User: What surface does this antibody Fv cover on its target, a DUF4440 domain-containing protein from Bacillales?

Target: MSDDKEKILAVYQRINEAMVNKDTEMLDNIFNDNHKFLHMNGYQQSKQEWLEQIENEEMKYFKTMPQKITVTFNGNTAILICDNKIDARIYGIRNTWSMKVRMYFEKRGEEWFPVRASESTSI

Starting design: VH: EVQLVQSGAEVKKPGASVKVSCKASGYSLSLYNVHWVRQAPGQGLEWIGGIFALFGLAKYRQKFQGRVTMTADTSTSTVYMELSSLRSEDTAVYYCARYTFPKEKKNRGRGLNVWGQGTLVTVSS VL: DVQVTQSPSSLSASVGDRVTITCRSSQSVLDEDDLNYLSWYLHKPGKAPQLLIYEVKPRSSGVPDRFSGSGSGTDFTLTISSLQPEDFATYYCMQDRDLPNTFGQGTKVEIK

This is the structural model for those sequences.
């Protein structure tokens, strides 16, 4: 349980670091090709669209500051919820955005993988 | 082929409110921010604020905080700016505008390259 | 707020002249990757503003190559190498590194 939680937290940290470093190859490897990034306005952003927007700096991340993280388990699945402050320039507006991120995980062997979708809403 | 079309001119009395619409055509508002800029007679351009459509959030210049509200209706691809407690100094042409990025220019930001036609708001007794 | 100051406030010039407009920001517009968030706009009466140059140097689509930009950090220049009749207008620089986004006060370019 504790070990599984630490593994999920490490994956989430690696995701945040890759966003800041503009490491779209790492992000491509972490997320399945059909993964969706769901936004508060109902838009479902594809993985390809998200990675393109990171690469061309339409979404440019400078720093992430996780404030509170909870992980809830159900067998070999888990839900991560993070209150995250994200310093980013998004479509021409730079701000520190207060976001609630929900991410779903599945265990495969001894490792945890994000699955299906990630959801972001403003706090 | 992207266009922003604004609502028509308004005449208001001091203390009233005005709500200006900005309808996007040729793209979905879901991905993009819309900015509002005004020009009072004889004055330069002034940034008012912007709405971050993905997160349903708006950010305003501090002098407008408490008097301005920006909203988006993604089903109609329309953004609204409402300014309350109008004063004569609020007489201006109000523009909506947005950023786009060229696909071939990776790792670069871009300025406000799509603009609405402007909406004249006149505040007079 | 970042203050952005243009010079001159106005100028008169003839067709064919080289025109130079400067822009100074009270704080650096560089980000952590040395990208400068400084753009130039053209504005004619009765028309919407038009983006000319973004990130100091690149021209927006359709902008003629007589328009060029230079500078870094706090000091920037817009140059029109050979002024054309359609170029008389008011020109604005804008920083969009930090909110609130701020425009310079404008430079009116008038034909002699």
């Amino acid at each position: 349980m504790s070990d599984d939680k630490e593994k999920i937290l490490a994956v989430y940290q690696r995701i945040n670091e890759a966003m800041v470093n503009k490491d779209t190859e790492m992000l491509d490897n972490i997320f399945n090709d059909n993964h969706k990034f769901l936004h508060m306005n109902g838009y479902q952003q594809s993985k390809q669209e998200w990675l393109e927007q990171i690469e061309n700096e339409e979404m440019k991340y400078f720093k992430t500051m996780p404030q509170k993280i909870t992980v809830t388990f159900n067998g070999n699945t888990a839900i991560l919820i993070c209150d995250n402050k994200i310093d980013a320039r998004i479509y021409g507006i730079r701000n520190t955005w207060s976001m609630k991120v929900r991410m779903y995980f599945e265990k495969r062997g001894e490792e945890w993988f994000p699955v299906r979708a990630s959801e972001s809403t403003s706090i | 082929e992207v266009q922003l079309v604004q609502s028509g001119a308004e005449v208001k009395k001091p203390g009233a409110s005005v709500k200006v619409s900005c309808k996007a055509s040729g793209y979905s508002l879901s991905l993009y921010n819309v900015h509002w800029v005004r020009q009072a007679p004889g004055q330069g351009l002034e940034w008012i604020g912007g709405i971050f459509a993905l997160f349903g959030l708006a950010k305003y210049r501090q002098k407008f905080q408490g008097r301005v509200t920006m909203t988006a209706d993604t089903s109609t691809s329309t953004v609204y700016m409402e300014l309350s407690s109008l004063r004569s100094e609020d007489t201006a042409v109000y523009y909506c505008a947005r950023y786009t990025f060229p696909k071939e220019k990776k790792n670069r930001g871009r300025g406000l390259n799509v603009w609405g036609q402007g909406t004249l708001v006149t505040v007079s007794s | 707020d970042v203050q952005v100051t243009q010079s001159p406030s106005s100028l008169s010039a003839s067709v064919g002249d080289r025109v130079t407009i400067t822009c100074r920001s009270s704080q650096s517009v560089l980000d952590e990757d040395d990208l400068n968030y400084l753009s130039w706009y053209l504005h004619k009466p009765g028309k919407a503003p038009q983006l000319l140059i973004y990130e100091v140097k690149p021209r927006s689509s359709g902008v003629p190559d007589r328009f060029s930009g230079s500078g870094s950090g706090t000091d920037f220049t817009l140059t029109i190498s050979s002024l054309q009749p359609e170029d008389f207008a008011t020109y604005y620089c804008m920083q969009d590194r930090d909110l609130p986004n701020t425009f310079g006060q404008g430079t009116k370019v008038e034909i002699k």

Model: The heavy chain (HC) covers a largely hydrophobic patch around target Tyr43, Ile90, Tyr91, Ile93 and Trp97. The light chain (LC) meets a charged area including target Lys60, Arg89 and Arg94. Numbering runs sequentially along each chain, without an antibody scheme. All structures and binding changes are computed, and none is confirmed by measurement.

User: Give a verdict on HC Phe101Val with LC Arg97Lys: tighter, looser, or the same?

Model: The same, by prediction, so the starting design remains the running best. HC Val101 keeps phenylalanine's contact with target Glu58 and adds Tyr91. LC Arg97 sits near the like-charged target Arg94, whereas the lysine makes a backbone hydrogen bond to target Arg89. Nearby salt bridges rearrange without evident net benefit.

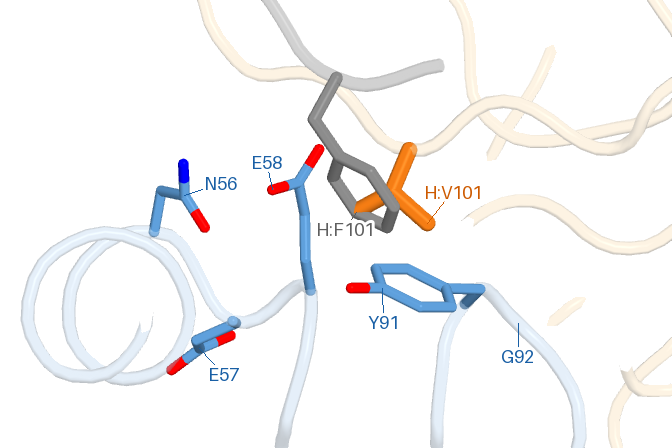
HC Phe101Val near target Glu58 and Tyr91, with the old side chain gray, the new one orange and target residues blue. Each close-up shows one of several predicted models, with close polar atoms joined by dashes; some don't hold up in repeat predictions, and the text doesn't count them.

User: I need a binder at least as good as the running best. Does LC Asp33Tyr with LC Leu35Phe clear that bar?

Model: No, it is predicted to fall far short. LC Asp33 forms a salt bridge with target Lys60, which LC Leu35 only grazes. The variant has no reliable pose, so lost charge and added bulk are only possible explanations.

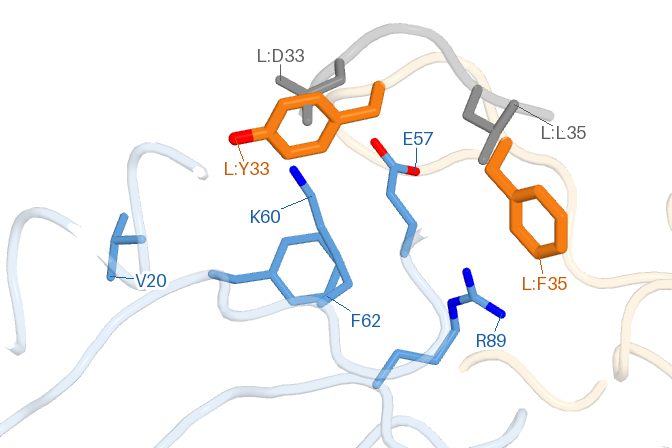
LC Asp33Tyr and Leu35Phe near target Glu57 and Lys60.

User: Judge HC Asn33Leu, HC Asn107Ser and LC Tyr37Ala together: does binding drop?

Model: Yes, predicted binding drops sharply. HC Asn33 hydrogen-bonds to the backbone of target Ile90 and Tyr91; leucine cannot, and keeps only the contact with Ile93. LC Ala37 loses tyrosine's packing against target Arg89, HC Ser107 loses a marginal contact, and the pose shifts. Either of the first two losses could plausibly be costly.

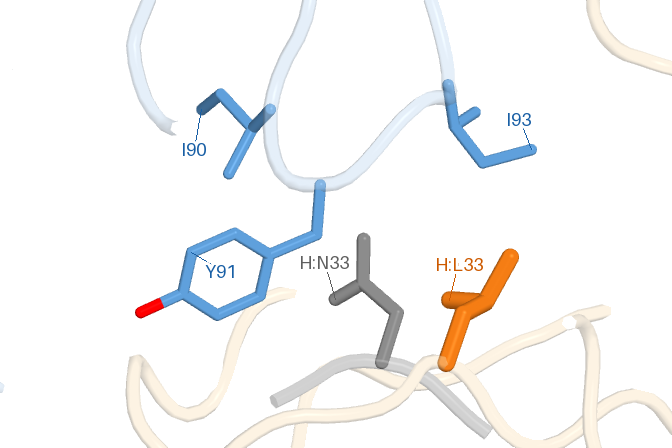
HC Asn33Leu beside target Ile90, Tyr91 and Ile93.

User: Is binding diminished with HC Tyr99Ile and LC Tyr37Arg?

Model: Yes, greatly diminished in the prediction. HC Tyr99 rests against target Gly92, and LC Tyr37 against target Arg89. An arginine facing another arginine may be repelled, but no dependable pose emerges to support that idea.

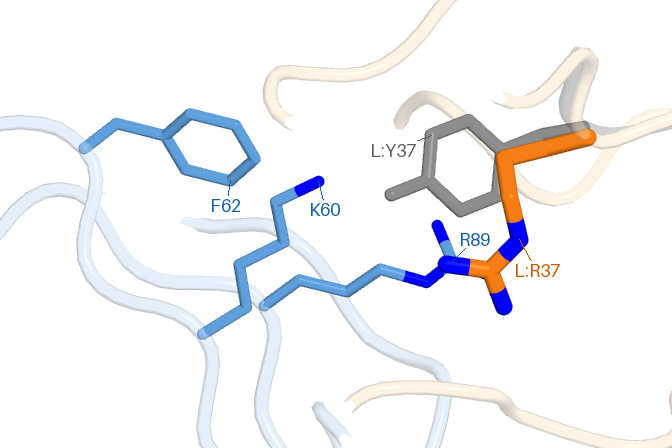
LC Tyr37Arg, overlaid on the earlier design's pose, near target Lys60, Phe62 and Arg89.

User: If HC Tyr32Ile and LC Asp96Gly are made, does binding suffer?

Model: No, it is expected to hold steady, and the running best stays. HC Ile32 gives up only faint contacts with target Glu58 and Tyr91. LC Gly96 loses a salt bridge and a backbone hydrogen bond to target Arg89, but LC Asp31 and Tyr37 form new bonds to that arginine, which may compensate.

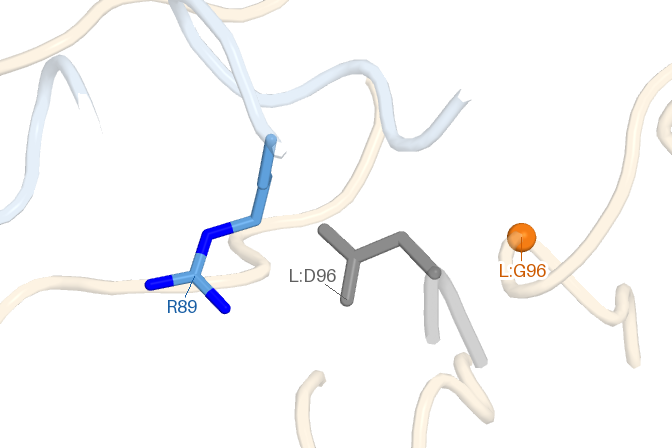
LC Asp96Gly beside target Arg89.

User: What is the verdict on HC Phe55Thr with LC Asp96Tyr: tighter, looser, or the same?

Model: Far looser, as computed. HC Phe55 lies against target Trp97 and Met99, a nonpolar surface that a small, polar threonine probably covers poorly. LC Tyr96 also removes the charge paired with target Arg89. The new contacts cannot be placed with confidence.

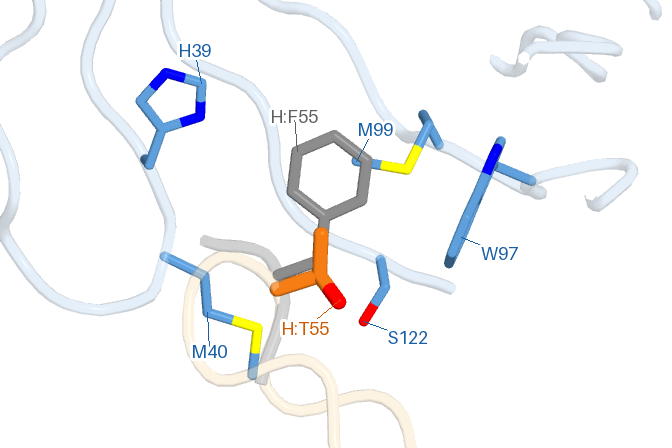
HC Phe55Thr near target Trp97, Met99 and Ser122.

User: Does the variant with HC Asn33Gln, HC Phe55Met and LC Asp96Asn at least match the running best?

Model: No, its predicted binding falls well short. It lengthens the side chain bonded to the target backbone at Ile90 and Tyr91, removes the ring against target Trp97, and neutralizes a partner of target Arg89. No trustworthy pose results, and the three effects cannot be separated.

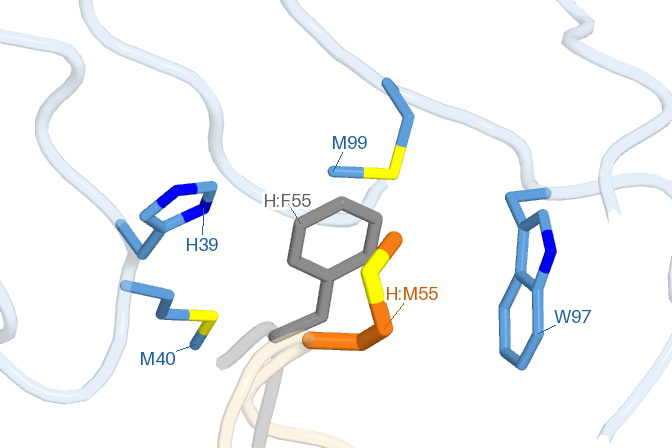
HC Phe55Met near target His39, Trp97 and Met99.

User: Judge HC Lys105Ser with LC Asp96Gln: does binding drop?

Model: No, modelled binding holds steady, and neither mutation is kept. HC Ser105 loses just a glancing contact with target Asn56. LC Gln96 lets go of target Arg89, and LC Asp31 again picks up the salt bridge, suggesting that LC Asp96 is replaceable here.

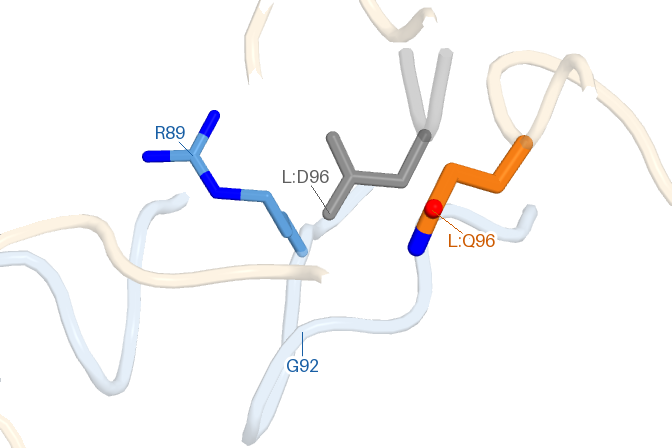
LC Asp96Gln near target Arg89 and Gly92.

User: Is binding diminished with HC Ser30Ile and LC Arg97Leu?

Model: No, it is predicted to be enhanced, and this variant becomes the running best. HC Ile30 loses serine's contacts with target Asn41 and Tyr43. LC Leu97 removes a positive charge near target Arg94 and makes a backbone hydrogen bond to target Arg89. The earlier lysine makes that bond too, without a gain, so relief of repulsion may matter, although neither mutation is tested alone.

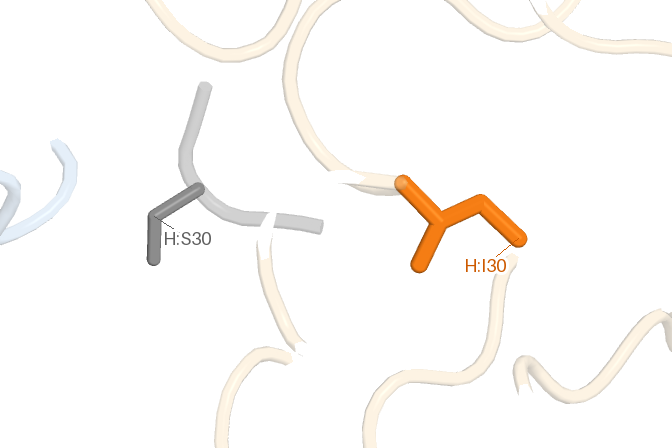
HC Ser30Ile, with the old binder overlaid on the new pose and no target residue close enough to draw.

User: If HC Phe52Ile, LC Glu32Trp and LC Leu35Asn are added, does binding suffer?

Model: No, it holds steady in the prediction, so the running best is unchanged. HC Ile52 keeps its contact with target Ile93 and adds Trp97. LC Trp32 stays against target Phe62, shedding both a salt bridge to target Arg94 and a like-charge approach to target Asp87. LC position 35 remains peripheral. Gains and losses may cancel.

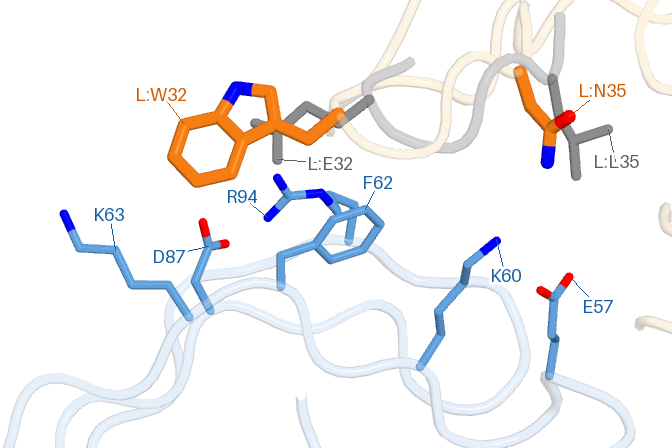
LC Glu32Trp and Leu35Asn near target Lys60, Phe62, Asp87 and Arg94.

User: Give a verdict on HC Asn33Ser, Phe52Leu and Arg110Tyr: tighter, looser, or the same?

Model: Tighter, by prediction, and all three join the running best. HC Ser33 keeps the hydrogen bond to the backbone of target Tyr91 and packs against that residue. HC Leu52 reaches target Ile90, Tyr91, Ile93 and Trp97, where phenylalanine meets only Ile93, suggesting a better fit. HC Tyr110 gives up both a salt bridge to target Glu57 and a like-charge approach to target Lys60. Meanwhile HC Phe55 moves from target Trp97 and Met99 toward His39, Tyr43 and Met59.

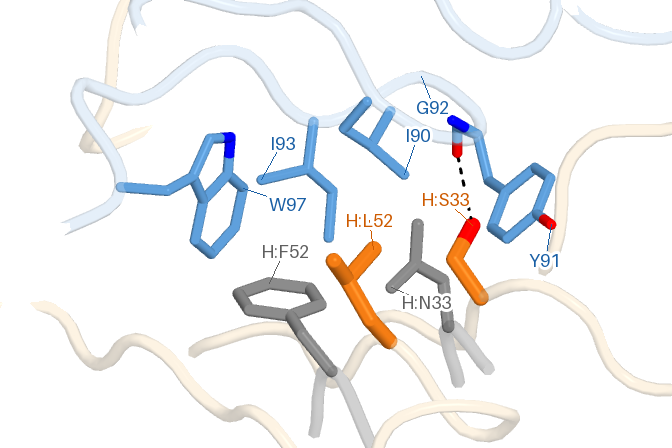
HC Phe52Leu and Asn33Ser beside target Ile90, Tyr91, Ile93 and Trp97.

User: I need to match this running best. Does HC Tyr32Gly with HC Phe55Met and LC Asp96Asn clear the bar?

Model: No, computed binding falls short. HC Tyr32 now packs against target Tyr91, which glycine hardly reaches. HC Met55 leaves phenylalanine's site around target His39, Tyr43 and Met59 for Trp97 and Met99, and the pose shifts. LC Asn96 keeps the backbone hydrogen bond to target Arg89 but no salt bridge. Losing two aromatic rings is a plausible cause.

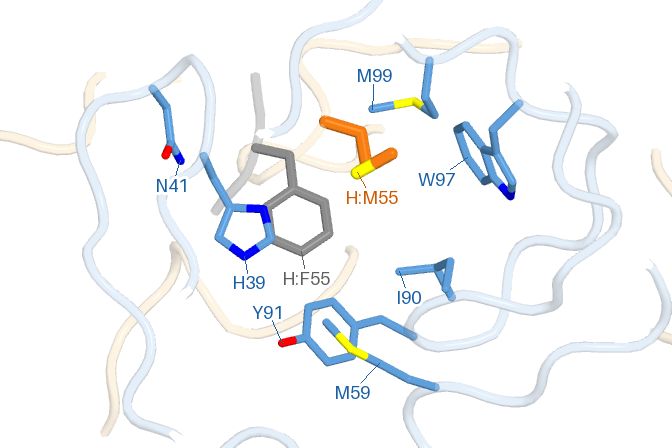
HC Phe55Met among target His39, Met59, Trp97 and Met99.

User: Judge HC Gly50Ile with HC Leu52Phe: does binding drop?

Model: Yes, it drops steeply in the model. HC Ile50 presses on target Ile93, which glycine only brushes, while HC Phe52 loses leucine's contacts with target Ile90 and Tyr91. The binder shifts, and HC Ser33 loses its hydrogen bond. Earlier designs accommodate HC Phe52, so crowding from two enlarged side chains seems likely.

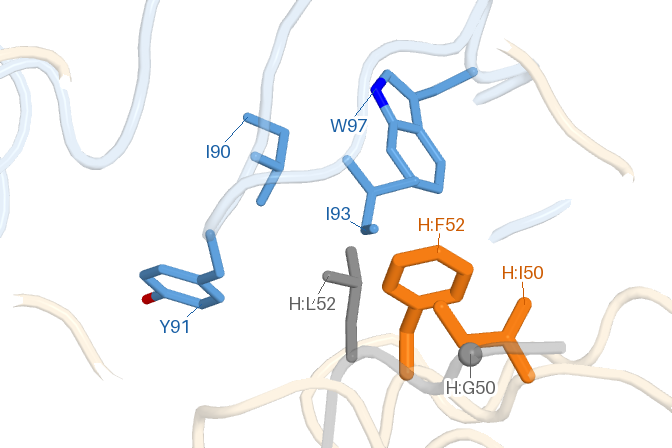
HC Leu52Phe and Gly50Ile near target Ile90, Tyr91, Ile93 and Trp97.

User: Is binding diminished with HC Leu57Phe, HC Phe101Met and LC Asp31Lys?

Model: Yes, it is predicted to be much diminished. In a shifted pose, HC Phe57 trades target Met40 for Ile93 and Asn95 while keeping Trp97, and HC Met101 loses target Tyr91. LC Lys31 replaces a salt bridge to target Lys60 with a position beside the positive target Arg94. Repulsion and altered packing may both contribute.

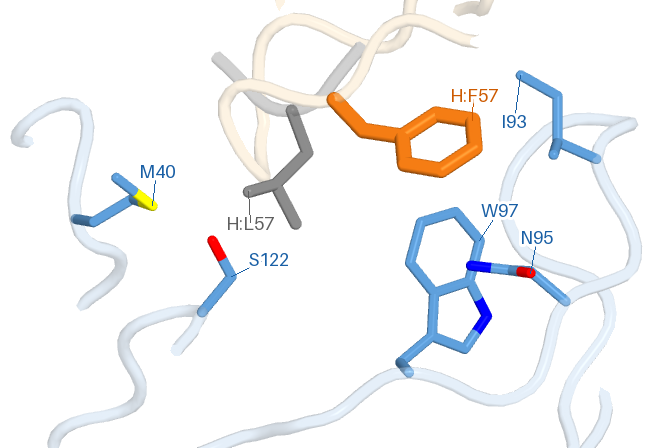
HC Leu57Phe near target Met40, Ile93, Asn95 and Trp97.

User: If HC Tyr32Gly and HC Asn107Arg are made, does binding suffer?

Model: Yes, it is expected to suffer. HC Gly32 largely loses tyrosine's contact with target Tyr91, and HC Phe55 slips off target His39, Tyr43 and Met59. HC Arg107, like the asparagine, only skims target Asn56 and Glu57, so the glycine is the likelier cause.

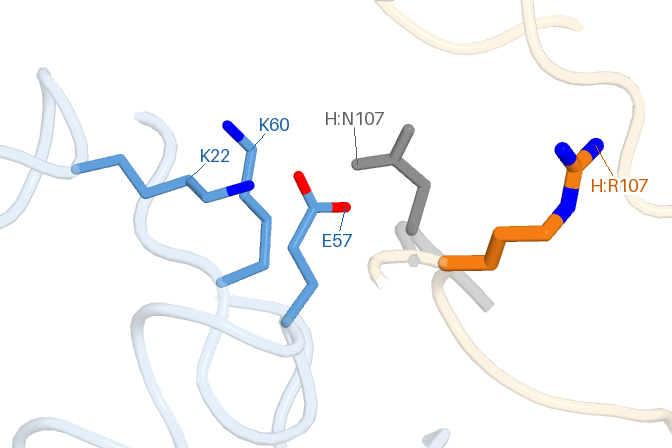
HC Asn107Arg near target Lys22, Glu57 and Lys60.

User: Which design is best overall?

Model: The one carrying HC Ser30Ile, Asn33Ser, Phe52Leu and Arg110Tyr with LC Arg97Leu. It is predicted to bind far better than the start, with a confidently modelled interface.

Final design: VH: EVQLVQSGAEVKKPGASVKVSCKASGYSLILYSVHWVRQAPGQGLEWIGGILALFGLAKYRQKFQGRVTMTADTSTSTVYMELSSLRSEDTAVYYCARYTFPKEKKNRGYGLNVWGQGTLVTVSS VL: DVQVTQSPSSLSASVGDRVTITCRSSQSVLDEDDLNYLSWYLHKPGKAPQLLIYEVKPRSSGVPDRFSGSGSGTDFTLTISSLQPEDFATYYCMQDLDLPNTFGQGTKVEIK

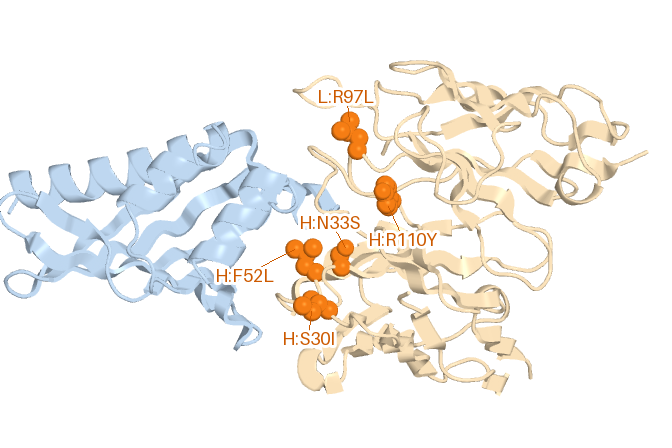
The final complex, with the target pale blue, the binder pale orange and side chains that differ from the start as orange spheres.

User: What does this target want from a binder?

Model: The predictions favor close hydrophobic packing around target Ile90, Tyr91, Ile93 and Trp97. On the HC, that means a small hydrogen-bonding residue at 33, leucine at 52 and 57, and phenylalanine at 55, plus tyrosine at 32 once it rests on target Tyr91. On the LC, they favor keeping acidic residues at 31 and 33 near target Lys60 and tyrosine at 37 against target Arg89, with an uncharged residue at 97. LC 96 appears more tolerant.

They disfavor bulk at HC 50, glycine at HC 32, losing the ring at HC 55, and new positive charges at LC 31 or 37, facing the target's basic residues. Because every variant combines mutations, each of these single-position preferences remains an inference.